# Designing a minibinder against Mediator subunit 21

The target is Mediator of RNA polymerase II transcription subunit 21 from Didymosphaeriaceae.

Target sequence: MAPPPVFRGETTLTTIQTIDQLTTRVHELFQQAFDLYHDSKHAIVASERENASLQLRVLSETLQKDIAGQQEVSASLNVTDVAEVHVTAGYTKDEAVIRAKEDLAGLSRRIETIERLISKIVAEMVYGNFSQ

Starting binder sequence: SYEKTLKELEELKKIIEKMMKDGKNSERVQFELEFLLKMVKEAMEILEADDDDDDDDDEEEIVELLLDMFLPFLKNIFQ

Backbone model:
Amino acid sequence: MAPPPVFRGETTLTTIQTIDQLTTRVHELFQQAFDLYHDSKHAIVASERENASLQLRVLSETLQKDIAGQQEVSASLNVTDVAEVHVTAGYTKDEAVIRAKEDLAGLSRRIETIERLISKIVAEMVYGNFSQ
Amino acid sequence: SYEKTLKELEELKKIIEKMMKDGKNSERVQFELEFLLKMVKEAMEILEADDDDDDDDDEEEIVELLLDMFLPFLKNIFQ
Repeated sequence: MAPPPVFRGETTLTTIQTIDQLTTRVHELFQQAFDLYHDSKHAIVASERENASLQLRVLSETLQKDIAGQQEVSASLNVTDVAEVHVTAGYTKDEAVIRAKEDLAGLSRRIETIERLISKIVAEMVYGNFSQ
Repeated sequence: SYEKTLKELEELKKIIEKMMKDGKNSERVQFELEFLLKMVKEAMEILEADDDDDDDDDEEEIVELLLDMFLPFLKNIFQ
């Protein structure tokens, strides 16, 4: 299996920036999903309710796939690569390592948290009640 | 912190429940409030179930993301 590209500084920064964009994309896709969820319950025509339910499942799978992609990319980052971003920004090597460790821990928690939240929301919208 | 976050959720829950009793809500607004209430209750259960250990920061982030996700609904409902 081929490793990711070695242009670490730019790839690492782009990866961090795309995680911020993940939150925005999740918000946008959630609004679309919620409209479909409403229509799956309240559209007057039965075929429209079925169509909305199908589209909701597809959109939910898209959300989960995007999150899984971010989990994979995040796992490819390491402390040294992230620290080099901070050194380039002007921090000392020691400061950069501390900040990199904090960044990676925070990124991992954020992605996992988004995954857990989306899983619970999908469970409610697609399969019925939370926990039930 | 955990206690602050839980208190904020309880206050939000009370606000949502009060708004759901308003006879002027459209069907869509009522649907939004009902779903939001379910999400707030789920967030509270997450915080209460996982306060055993050092995972408190993760649970607070879940709640923050939840609130951010529903912010457009909250803005529409309040305005």

All structures and binding outcomes described here are computational predictions, and none has been measured.

## Round 1: E27R and F31T

Together, E27R and F31T are predicted to weaken binding greatly. In the starting binder's second helix, E27 hydrogen-bonds to the target's H38 and H42, while F31 lies against its F34, Y37, H38, K41 and H42. The variant cannot be placed reliably. Losing either the carboxylate or the broad aromatic surface could be responsible.

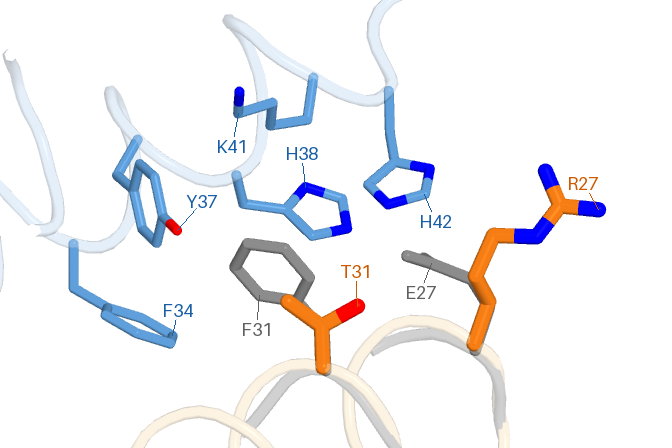
E27R and F31T overlaid on the earlier pose near F34, Y37, H38, K41 and H42, with old side chains gray, new ones orange and target residues blue. Dashes in these pictures mark polar contacts in a single prediction; the discussion ignores those that don't recur across predictions.

## Round 2: M69L and F73V

The predicted effect of M69L with F73V is strongly negative. Both sit in the third helix, where M69 touches the target's F30 and I121, and F73 meets its F30 and F34. No dependable binding arrangement emerges. Shorter side chains may cover this hydrophobic patch poorly, although their separate effects are unresolved here.

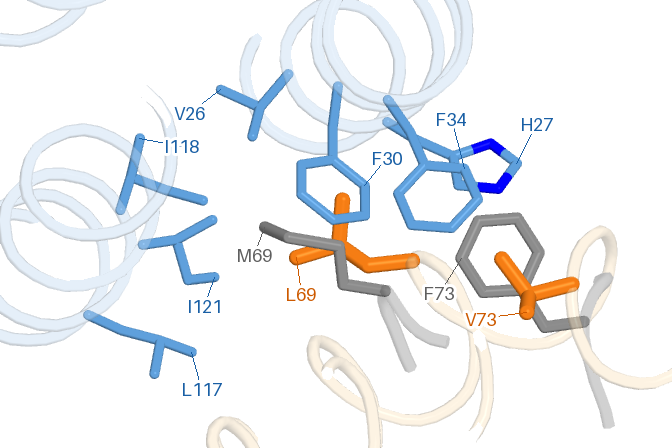
M69L and F73V near target residues including F30, F34 and I121.

## Round 3: D57S

D57S is predicted to be harmless. Aspartate at this third-helix position only grazes the target's R109, as does serine, so removing the charge appears to cost little. The starting design is retained.

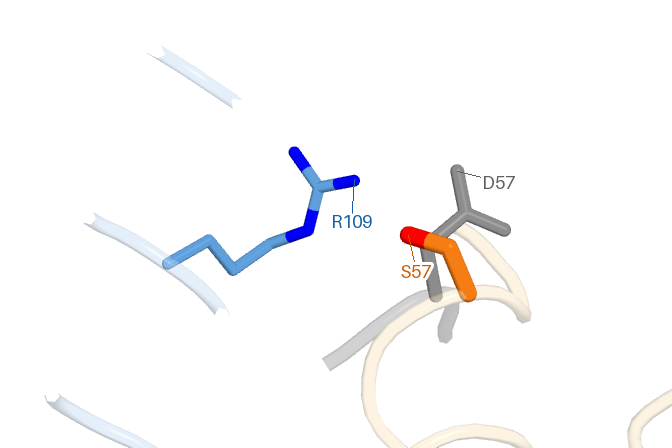
D57S beside the target's R109.

## Round 4: E42A

With E42A, the binder is predicted to bind worse. E42, in the second helix, rests against the target's K120 and F130 and forms a salt bridge with K120, which alanine scarcely reaches. Elsewhere, binder I46 gains contact with target R116 and L117, but binder P72 and F73 lose target Q31 and F30, respectively. A methyl group is probably too small for this site.

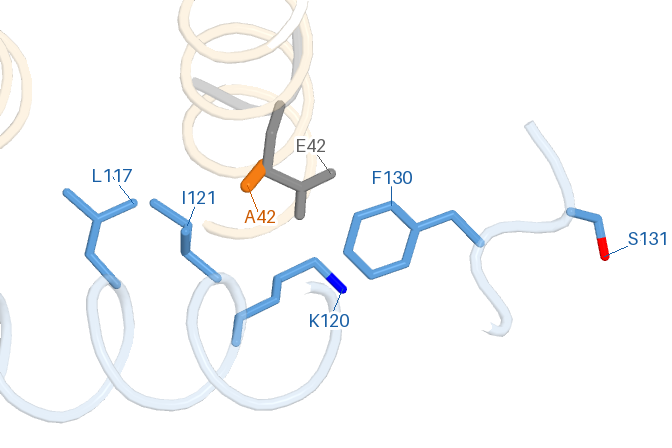
E42A near the target's K120, I121 and F130.

## Round 5: E27Q and P72A

E27Q combined with P72A is expected to hurt considerably. Glutamine removes the charge from the binder's partner for target H38 and H42, and alanine removes the proline ring that meets target Q31 from the third helix. The resulting complex is too uncertain to show which loss matters.

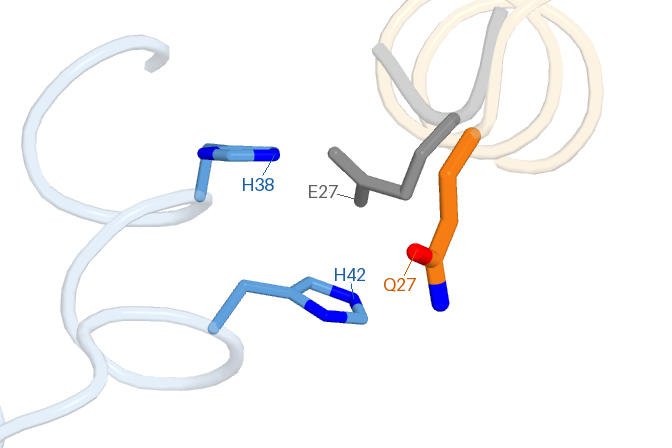
E27Q overlaid on the earlier pose beside the target's H38 and H42.

## Round 6: F73Y

F73Y is predicted to be very harmful. Phenylalanine lies against the target's F30 and F34, whereas the tyrosine variant has no trustworthy pose. Since only a hydroxyl is added, this aromatic patch may lack either room or a hydrogen-bonding partner for it.

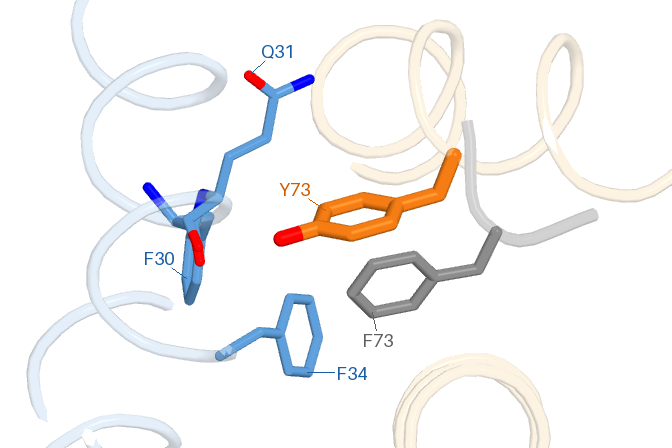
F73Y near the target's F30, Q31 and F34.

## Round 7: L65V

L65V is predicted to strengthen binding greatly. Leucine in the third helix contacts the target's I114, and valine reaches both I114 and T113. Binder D57 now forms a salt bridge with target R109 and binder I46 meets target R116, although binder M69 loses target I121. The shorter side chain may let the helix settle more closely against the target. This variant becomes the best design so far.

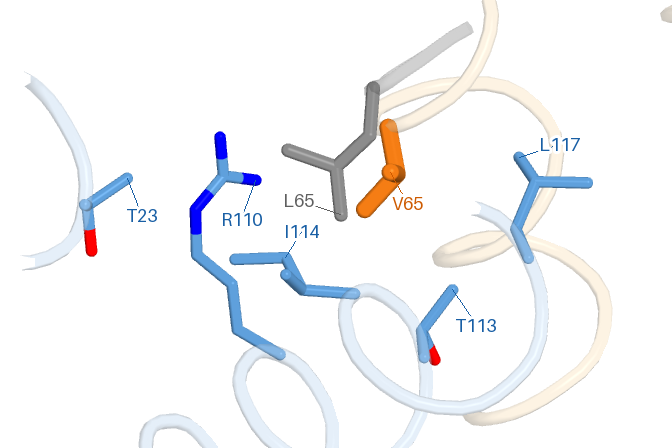
L65V near the target's R110, T113, I114 and L117.

## Round 8: G23P

Added to the L65V design, G23P is predicted to weaken binding. Neither residue at this loop position keeps contact with the target, so the interface offers no explanation. Proline restricts the backbone far more than glycine and might disturb the turn leading into the second helix.

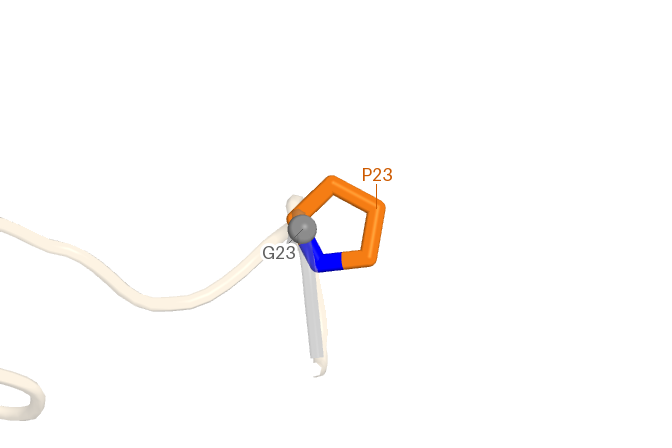
G23P, with no target residue close enough to be drawn.

## Round 9: D68E and N76K

For D68E with N76K, the predicted effect is strongly negative. In the third helix, position 68 forms a salt bridge with the target's R110 as either aspartate or glutamate, and position 76 has no lasting target contact before or after. These contacts do not account for the decline.

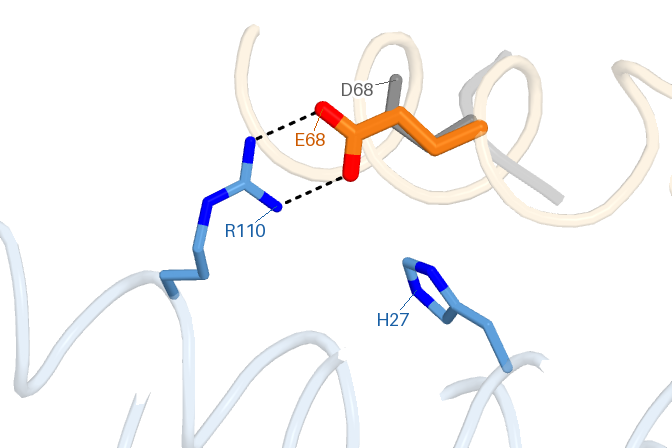
D68E near the target's H27 and R110.

## Round 10: K38R

The K38R variant is predicted to bind much worse. Lysine in the second helix lies against the target's F130, and arginine keeps that contact while adding a salt bridge to target E124. Binder E64 also pairs with target R110, and the backbone of binder M69 hydrogen-bonds to target Q31. The outcome is unexplained by these gains, a reminder that extra polar contacts need not improve a design.

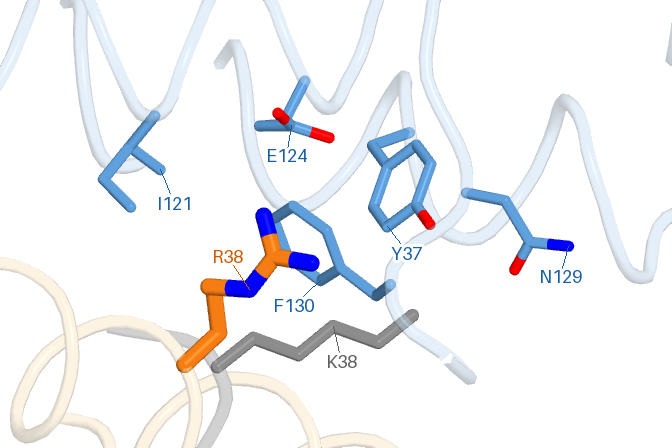
K38R near the target's E124 and F130.

## Round 11: E42I and F70M

E42I together with F70M is expected to help. Isoleucine keeps the glutamate's contacts with the target's K120, I121 and F130. It gives up the salt bridge to K120 but removes a negative charge close to target E124, and binder K38 gains a hydrogen bond to the backbone of target F130. Position 70, in the third helix, makes no persistent contact as either residue.

Nonpolar bulk at 42 plausibly suits this site, supplying packing that alanine could not, but the gain belongs to the pair. Both substitutions join L65V in the best design so far.

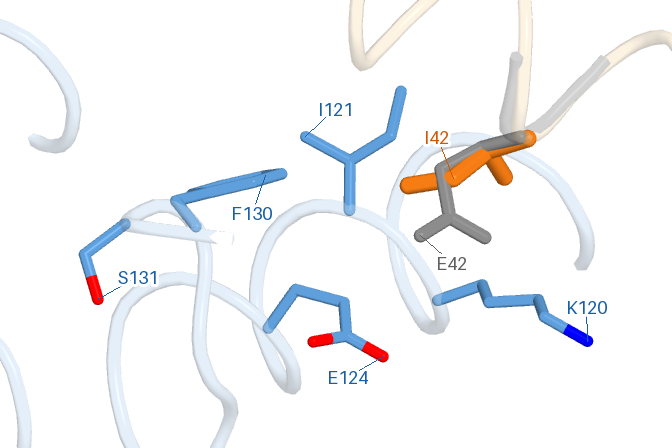
E42I near the target's K120, I121, E124 and F130.

## Round 12: K38R

On this updated design, K38R is predicted to be harmless. Arginine preserves the lysine's packing and backbone hydrogen bond with the target's F130 and adds a salt bridge to target E124. However, binder I42 loses F130, and binder E45 comes near the like-charged E124. The contrast with round 10 suggests that the effect depends on the surrounding sequence. Lysine stays.

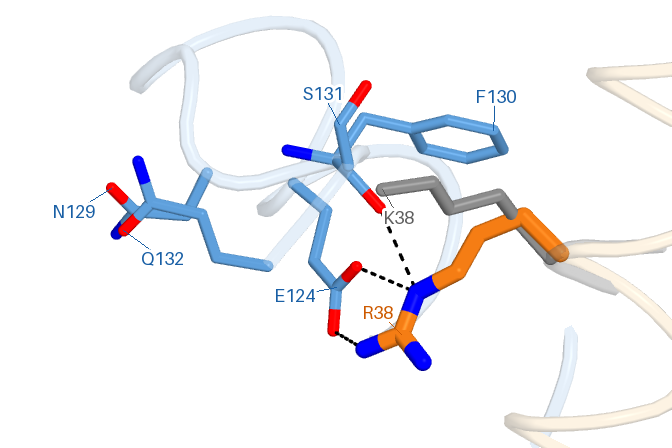
K38R near the target's E124 and F130.

## Round 13: F31D and I42Q

The combination of F31D and I42Q is predicted to be harmful. The binder adopts a different pose: D31 only brushes the target's H27, abandoning the surface around F34 and Y37, while Q42 hydrogen-bonds to target Q31, away from K120, I121 and F130. Making both hydrophobic side chains polar probably undermines the original arrangement, though neither substitution is isolated.

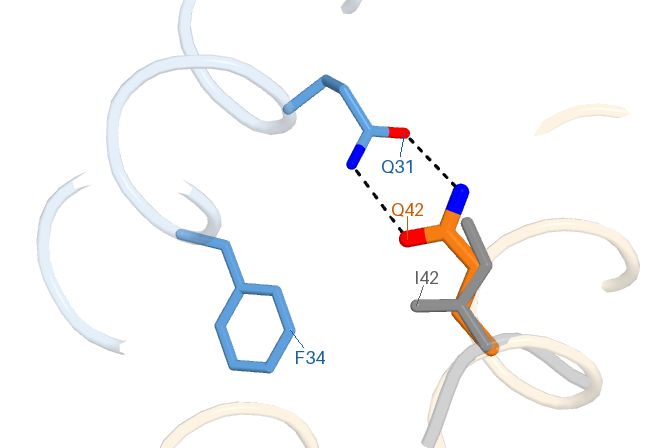
I42Q near the target's Q31 and F34, with the old binder overlaid on the new pose.

## Round 14: D57K

D57K is expected neither to help nor to hurt. Lysine still touches the target's R109 but replaces a salt bridge with neighbouring like charges. As with serine in round 3, this tolerance suggests that the charge at 57 contributes little. Aspartate is kept.

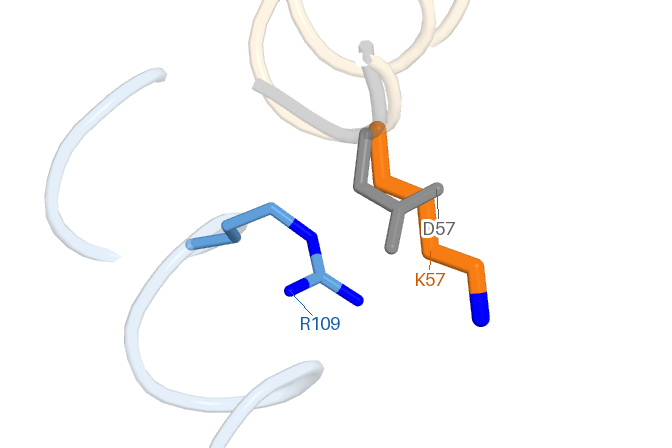
D57K beside the target's R109.

## Round 15: K38R and I46L

The predicted effect of K38R with I46L is neutral. R38 pairs with the target's E124 and still touches F130, but lacks the lysine's backbone hydrogen bond, and binder E45 again approaches E124. Further along the second helix, L46 retains the isoleucine's contacts with target R116 and L117 while losing K120. Either aliphatic side chain seems adequate here, and neither substitution is adopted.

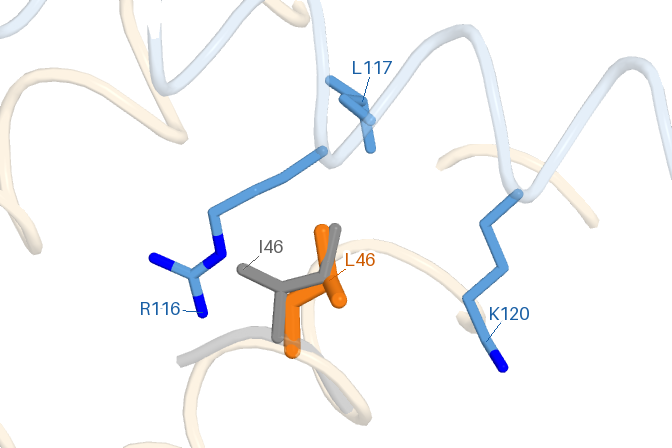
I46L near the target's R116, L117 and K120.

## Round 16: M69L

Alone, M69L is predicted to leave binding about the same. Leucine preserves the methionine's hydrophobic contacts with the target's F30, L117 and I118, and also reaches H27. This points to F73V as the likelier problem in round 2, although that round used the starting design. Methionine remains.

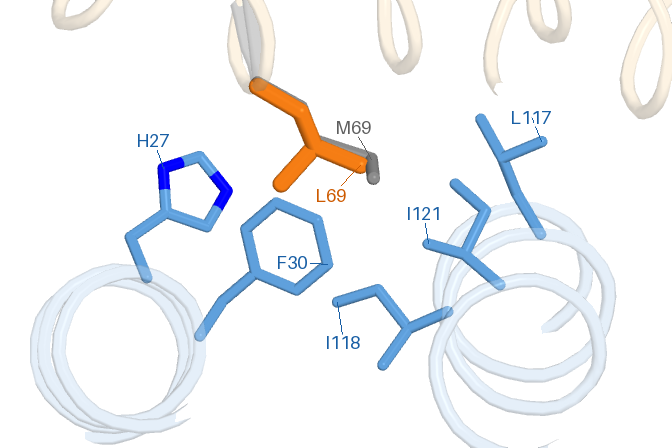
M69L near the target's H27, F30, L117 and I118.

## Round 17: D68E

D68E is predicted to be harmless. In the best design so far, D68 makes only glancing contact with the target's H27, while the longer glutamate forms a salt bridge with target R110. With no predicted gain, it is set aside. Suspicion for round 9 shifts toward N76K, with the caveat that the background has changed.

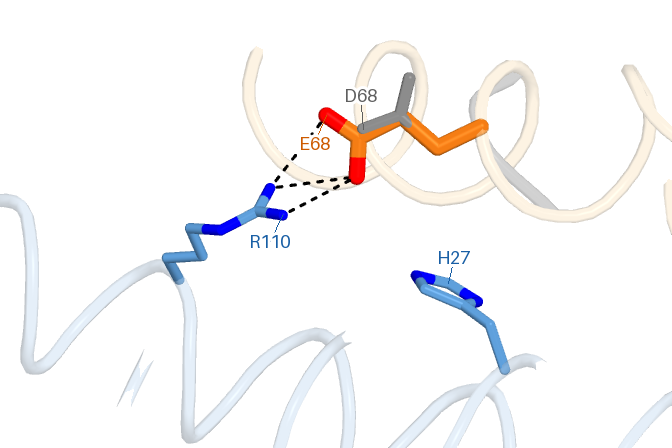
D68E near the target's H27 and R110.

## Round 18: F31R

F31R is expected to hurt severely. The phenylalanine ring spans the target's F34, Y37, H38, K41 and H42, and with arginine the binder has no reliable placement. Taken with the threonine and aspartate variants, this single substitution suggests that the site needs a broad nonpolar surface that polar side chains cannot supply.

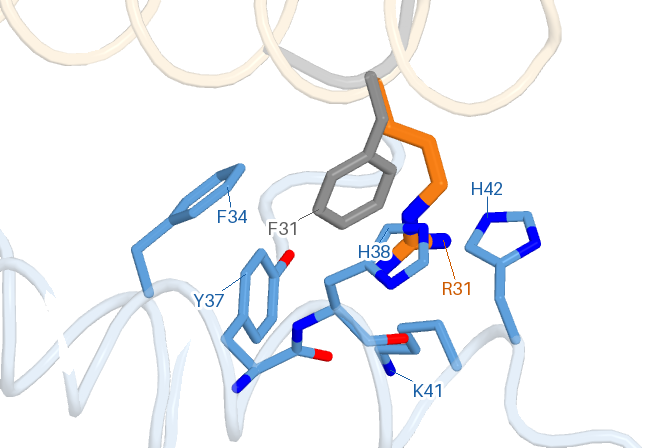
F31R overlaid on the earlier pose near the target's F34, Y37, H38, K41 and H42.

## Round 19: L47V and D68E

With L47V and D68E, the binder is predicted to bind about as well as before. Position 47, in the second helix, has no sustained target contact as leucine or valine. E68 again trades a faint contact with the target's H27 for a salt bridge to R110, without evident benefit. Neither is carried forward.

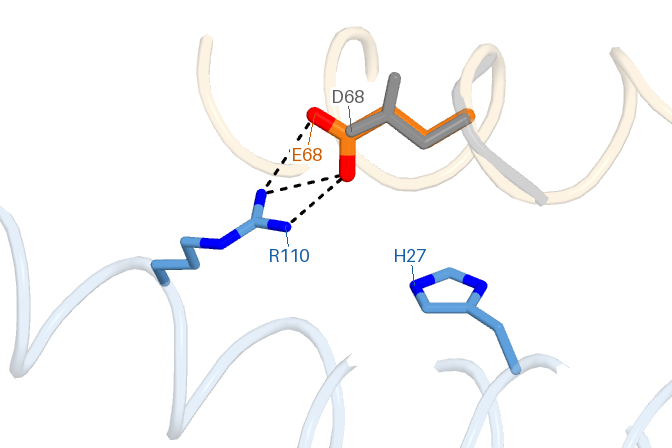
D68E near the target's H27 and R110.

## The final design and what the target favors

The best design overall comes from round 11 and carries E42I, L65V and F70M. It is predicted to bind much better than the starting design, with a confidently modelled interface.

Final binder sequence: SYEKTLKELEELKKIIEKMMKDGKNSERVQFELEFLLKMVKIAMEILEADDDDDDDDDEEEIVEVLLDMMLPFLKNIFQ

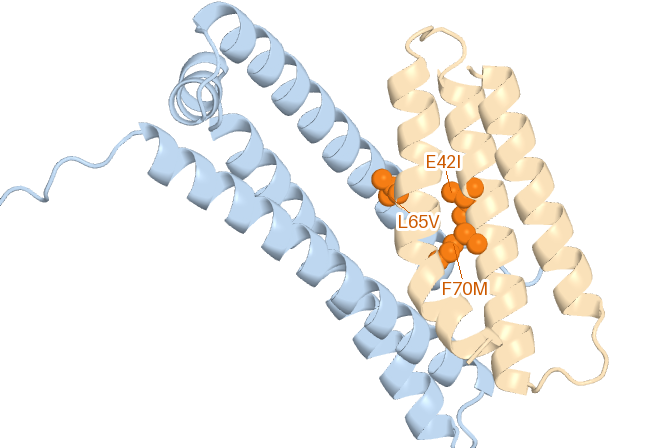
The final complex, with the target pale blue, the binder pale orange and side chains that differ from the start shown as orange spheres.

The predictions favor a hydrophobic face built from the binder's second and third helices. They most clearly support phenylalanine at 31, against the target's F34, Y37 and H38, and at 73, against its F30 and F34. Binder F35 and M39 occupy the surface around target F30 and I121, though neither was varied. Compact valine is preferred to leucine at 65, facing target T113 and I114. Isoleucine appears to suit 42, beside target K120, I121 and F130, although it arrived with F70M. Position 46 accepts isoleucine or leucine, and 69 methionine or leucine.

Among the polar residues, E27 is worth keeping for its hydrogen bonds to target H38 and H42, though it was never changed alone. Lysine is the safer choice at 38, and added salt bridges from 38 or 68 bring no predicted gain. The charge at 57 appears dispensable. The predictions disfavor polar replacements at 31, tyrosine and probably valine at 73, alanine at 42, proline at loop position 23 and, less certainly, lysine at 76.